Mutations in a minibinder against a Vibrio SMI1/KNR4 family protein

The target is an SMI1/KNR4 family protein from Vibrio nigripulchritudo.

Target sequence: MLGDAQVDSLHDVINVYRCYHEPTPIPVGRPTSDQIRSLEAQLNVRFHPDYVTFLRSASDVVFGSLSPVTATLPNAHTHIVSVCRRAWQDGGVPQTLIPICHDNGDFYCVNPEGEVVYWSHQTHDLTDEKWHCIAQWIQCVLIDEELDQHVC

Starting binder sequence: HVDHPAVARELIKDRGQPSVKRRYTLDDGTELTVVATWMGPNLVFVVFTFRDLAGKREMLVAWVYIDEDARLLTMTIYRDGVEIEHLEFQ

All structures and outcomes described here are computed, not measured.

Step 1. R57Y+V61Y ranks far worse than the starting design, which remains the running best. On the binder's fourth strand, R57 forms a salt bridge with target E146 and hydrogen-bonds to its backbone, while V61 rests against target E22. The variant cannot be placed reliably. Lost charge pairing and added bulk are both plausible causes.

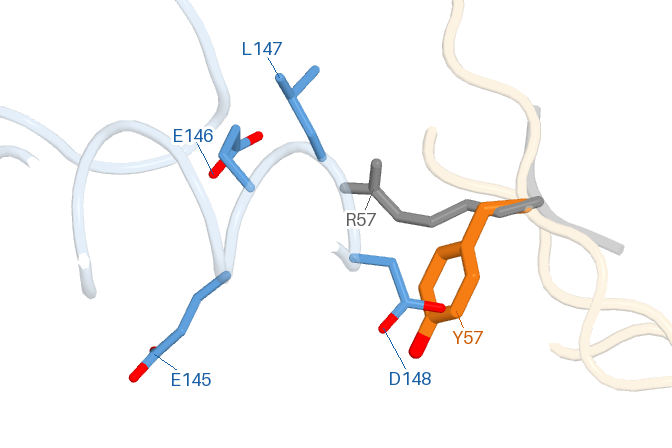
R57Y, laid onto the earlier design's pose near target E145, E146, L147 and D148, with the old side chain gray, the new one orange and target residues blue. Dashes in these pictures mark polar contacts in a single prediction; some don't hold up in repeat predictions, and the text doesn't count them.

Step 2. P18L is expected to enhance affinity and becomes the running best. The proline, in a binder loop, lies against target H77, R86 and H102. Leucine keeps these neighbors and also reaches target F107, suggesting that a longer nonpolar side chain fills the site better.

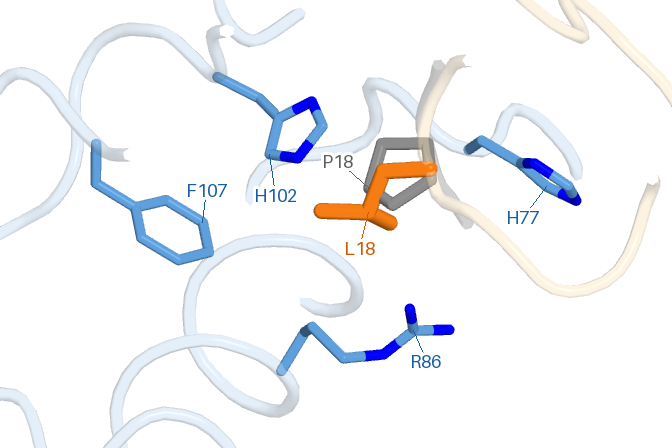
P18L with target H77, R86, H102 and F107.

Step 3. With W38F, predicted binding is weaker, and the mutation is set aside. On the binder's second strand, either residue leans on target H77 and shares a main-chain hydrogen bond with it. The smaller ring may bury less surface, but the unchanged contacts do not explain the loss.

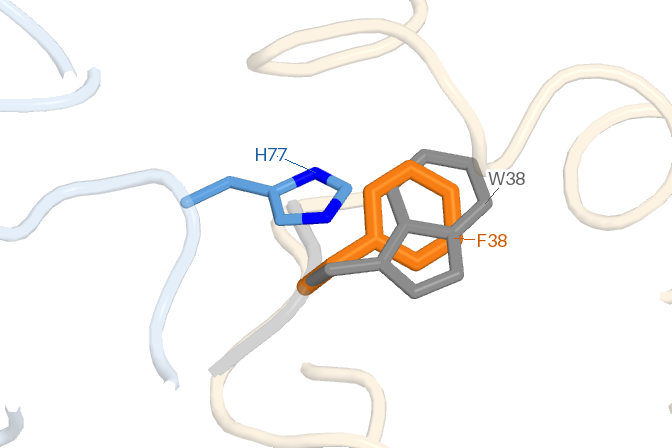
W38F with target H77.

Step 4. P41E ranks worse than the running best and is dropped. The binder's loop proline grazes target N75, whereas glutamate finds no lasting partner. So faint a contact explains little; proline's restraint on the loop may matter more.

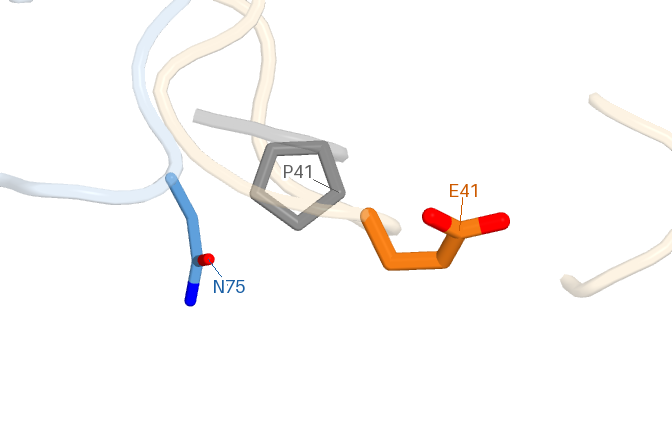
P41E with target N75.

Step 5. G55E+Y65F is expected to reduce affinity sharply and is not kept. On the binder's fourth strand, G55 sits at the edge of target D148 and Y65 meets target P25. The variant has no dependable pose. Repulsion from D148 or loss of the tyrosine hydroxyl could be responsible.

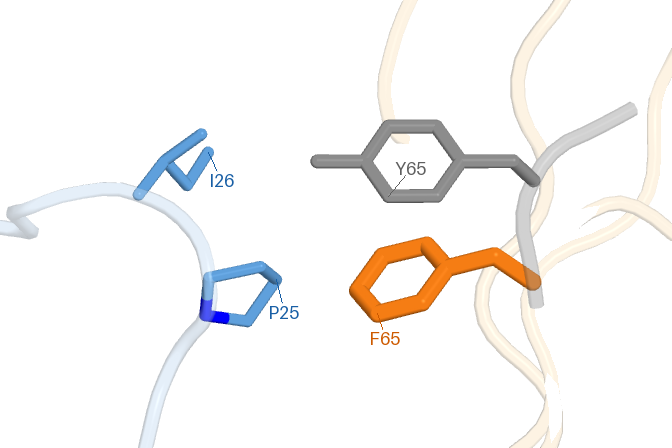
Y65F, laid onto the earlier design's pose, with target P25 and I26.

Step 6. L18Y leaves predicted binding about the same, so leucine stays. The loop tyrosine still touches target R86, H102 and F107, but not H77, and binder S19 loses its hydrogen bond to H102. The larger ring may compensate for these losses without offering a net gain.

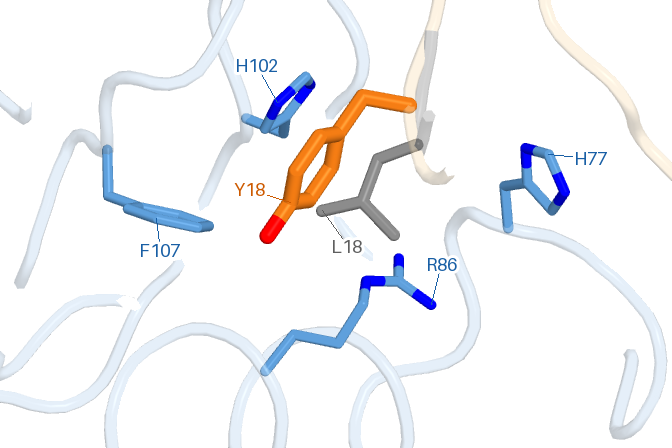
L18Y with target H77, R86, H102 and F107.

Step 7. With G40Y, the modelled interaction gets weaker, and the running best stands. Tyrosine on the binder's second strand settles against target N75 and A76, which glycine only brushes. Nearby, main-chain pairing with target H77 shifts from binder W38 to M39, P41 replaces W38 against that histidine, and Q17 loses its hydrogen bond to it. The rearrangement may cost more than this ring contributes.

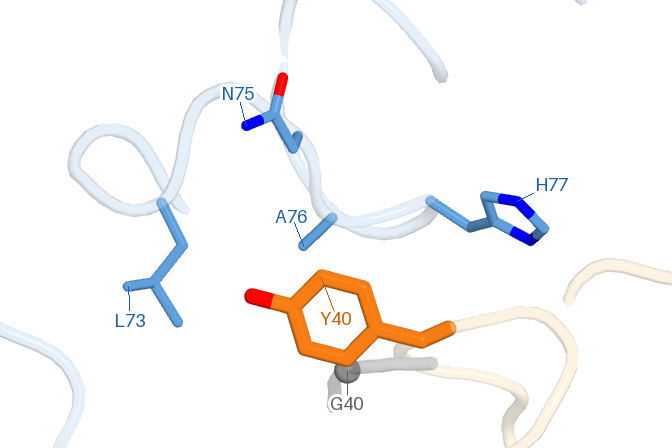
G40Y with target L73, N75, A76 and H77.

Step 8. W38F+G81N ranks far worse and is discarded. In the running best, W38 engages target H77, and loop residue G81 skims target E22 and P23. The variant's placement is uncertain. Since W38F alone costs less in step 3, replacing the flexible glycine probably adds to the damage.

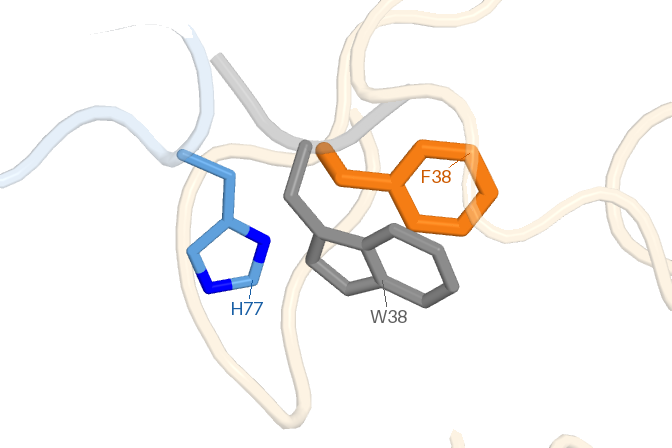
W38F with target H77.

Step 9. Predicted binding is much weaker with L18F+F45A+G55A, and none is retained. Beforehand, binder L18 occupies the site around target H102, F45 on the third strand covers target V62, and G55 lies just within reach of target D148. No trustworthy pose emerges afterward. Removing the ring at 45 could leave a gap, but its effect cannot be separated from the others.

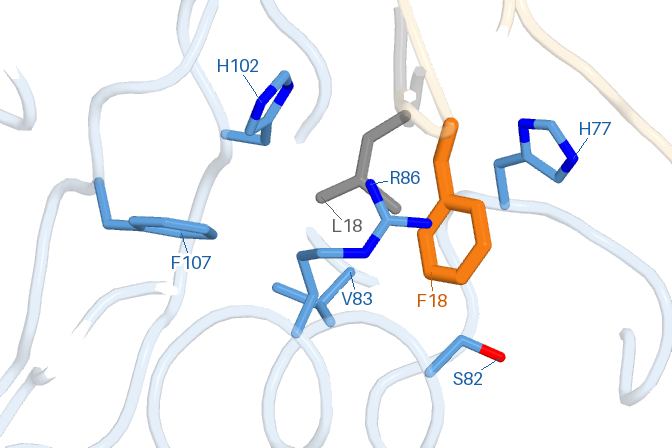
L18F, laid onto the earlier design's pose, with target H77, S82, V83, R86, H102 and F107.

Step 10. K21F+V61A+Y65F greatly weakens the modelled interaction, leaving the running best unchanged. Binder K21, on the first strand, lies along target N104, while V61 and Y65 meet target E22 and P25 respectively. With several sites altered and no reliable new pose, the cause is unresolved.

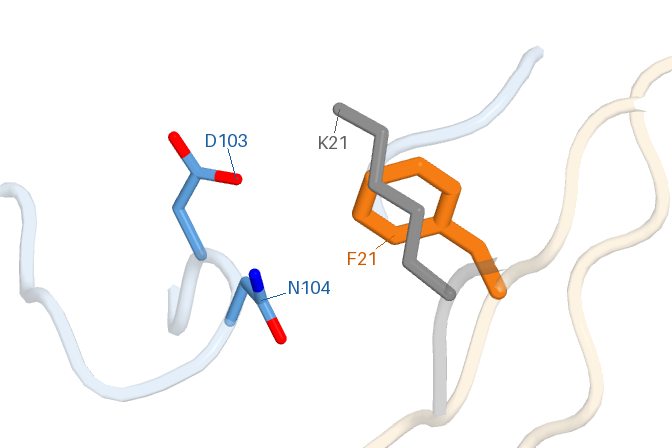
K21F with target D103 and N104.

Step 11. S19T+G40F+F45R ranks better and becomes the running best. On the binder's first strand, T19 retains serine's hydrogen bond to target H102, adds one through its backbone, and touches target N104. Binder F40 spreads across target I26, L73, N75 and A76. Binder R45 preserves phenylalanine's contact with target V62 while gaining a salt bridge to E22 and a hydrogen bond to the G64 backbone. Arginine seems suited to this spot, offering a nonpolar stem and a charged tip. Main-chain pairing with target H77 moves to binder M39, as in step 7, so that shift alone does not ensure a gain. No single mutation can take the credit.

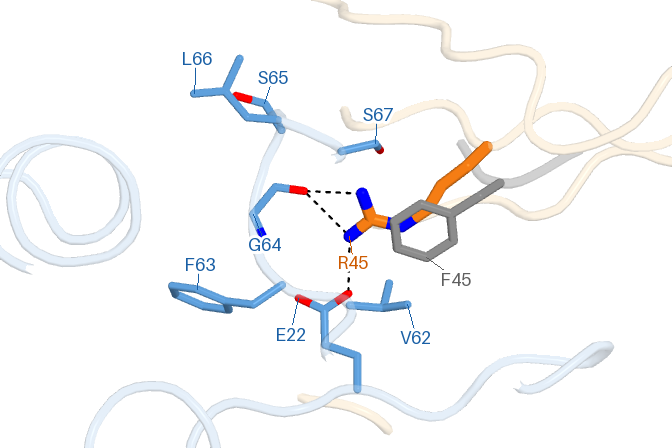
F45R with target E22, V62, F63, G64, S65, L66 and S67.

Step 12. L18V+M39E+L43F is expected to reduce affinity and is not adopted. Binder V18 keeps leucine's partners and adds target T78, and third-strand residue 43 still meets target P25 and I26. On the second strand, E39 hydrogen-bonds to target S67 but gives up methionine's packing against S67 and T78 and its main-chain bond to H77. Binder T19 also loses a hydrogen bond to target H102. M39E is a plausible cause, though untested alone.

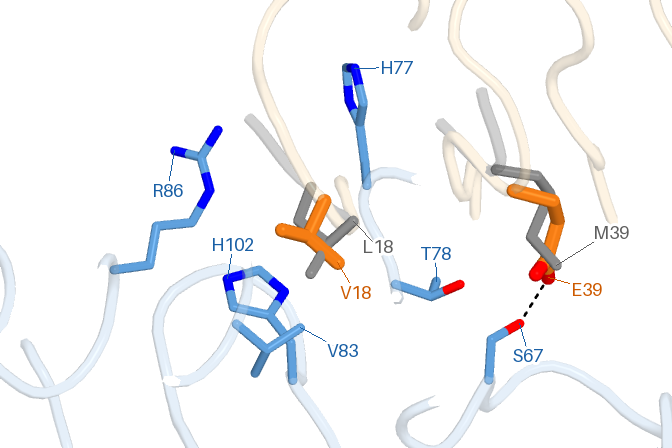
L18V+M39E with target S67, H77, T78, V83, R86 and H102.

Step 13. V20T ranks about level with the running best, which keeps valine. Both similarly shaped side chains, on the binder's first strand, only graze target N104, so the added hydroxyl apparently has little to act on.

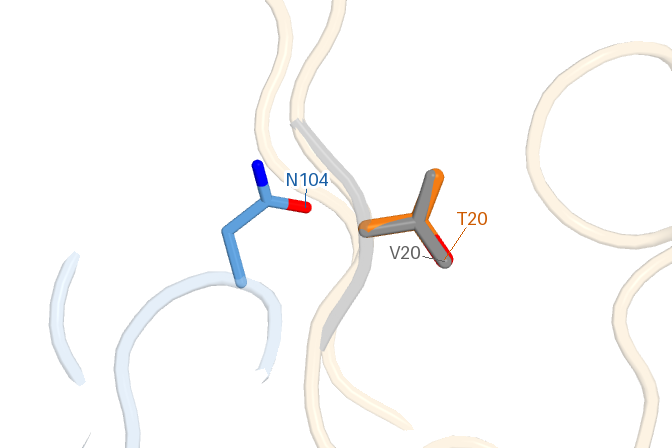
V20T with target N104.

Step 14. With V20G+K21M+L43A, predicted binding is far weaker, and the variant is dropped. Binder M21 still touches target N104 but lacks lysine's salt bridge to D103 and backbone hydrogen bond to N104. Binder A43 falls short of target P25 and I26, and G20 has no persistent contact. Lost charge pairing, lost nonpolar burial and a more flexible strand may all contribute.

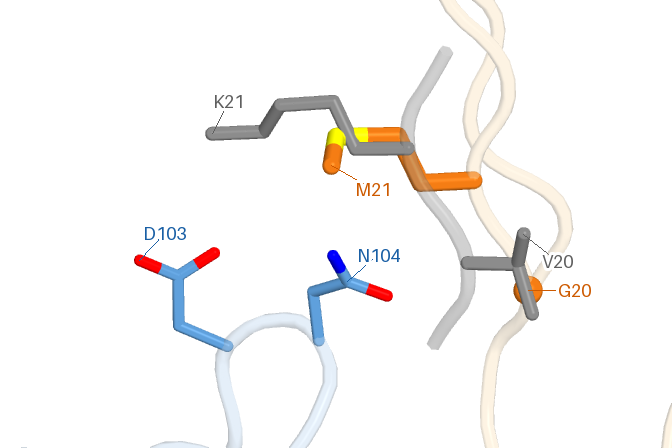
V20G+K21M with target D103 and N104.

Step 15. R45Y ranks far worse, so the binder keeps arginine. Tyrosine maintains the contact with target V62 and the hydrogen bond to the G64 backbone, but cannot form the salt bridge with E22. Binder M39 and M59 also lose some packing. This single mutation points to the positive charge as an important contribution at position 45.

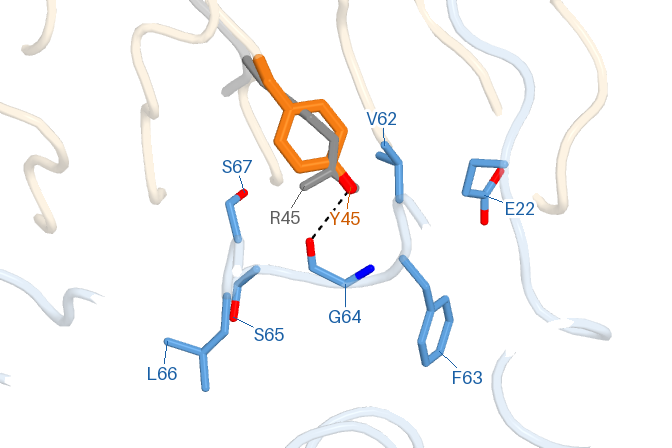
R45Y with target E22, V62, F63, G64, S65, L66 and S67.

Step 16. With E31K+W38F, the modelled interaction gets stronger, and both second-strand mutations are carried forward. Binder residue 31 has no sustained target contact in either form, although lysine may complement the target's overall negative charge. Binder F38 trades tryptophan's packing against target H77 for a backbone hydrogen bond to it; T37 regains its hydrogen bond to target S67 as M39 leaves that serine. Because W38F alone ranks worse in step 3, the gain may come from E31K or from the altered surroundings of position 38.

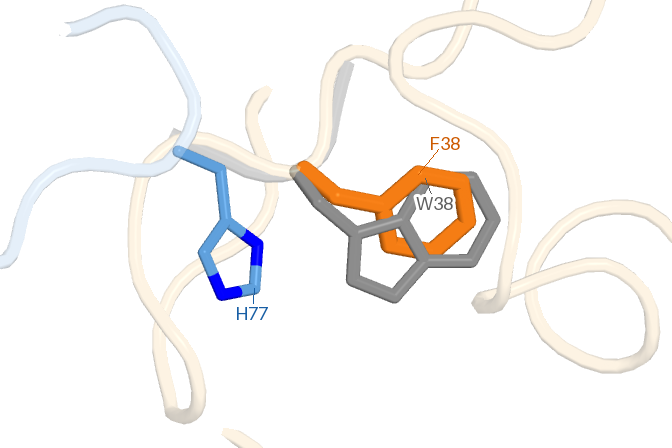
W38F with target H77.

The best design overall carries P18L+S19T+E31K+W38F+G40F+F45R. It ranks far better than the start, and its interface is predicted with confidence.

Final binder sequence: HVDHPAVARELIKDRGQLTVKRRYTLDDGTKLTVVATFMFPNLVRVVFTFRDLAGKREMLVAWVYIDEDARLLTMTIYRDGVEIEHLEFQ

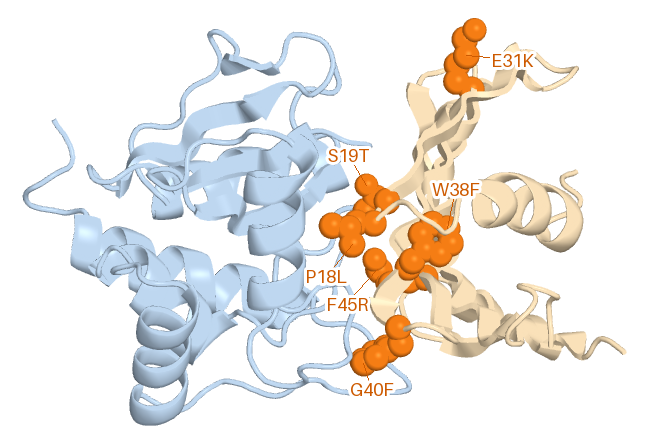
The final complex, with the target pale blue, the binder pale orange and side chains that differ from the start as orange spheres.

The predictions favor a binder that meets this target's acidic residues with positive side chains. The clearest case is binder R45 opposite target E22, accompanied by K21 opposite D103, and R51 and R57 near D148 and E146. They also favor nonpolar coverage: leucine at binder position 18 against target H77, R86 and H102, with tyrosine tolerated, and, on less direct evidence, M39 by target T78, F40 by L73, and L43 and W63 by P25. Small hydroxyl side chains at binder positions 19 and 37 hydrogen-bond to target H102 and S67, while the backbone at 38 and 39 holds target H77.

The predictions disfavor tyrosine in place of binder R45 and, in the setting tested, tyrosine at 40 or glutamate at 41. Combinations that remove the charge at 21 or 57, shrink 43 or 45 to alanine, or replace G55, V61, Y65 or G81 also fare poorly, though individual blame is uncertain. The preferred ring at 38 remains unsettled and may depend on its neighbors.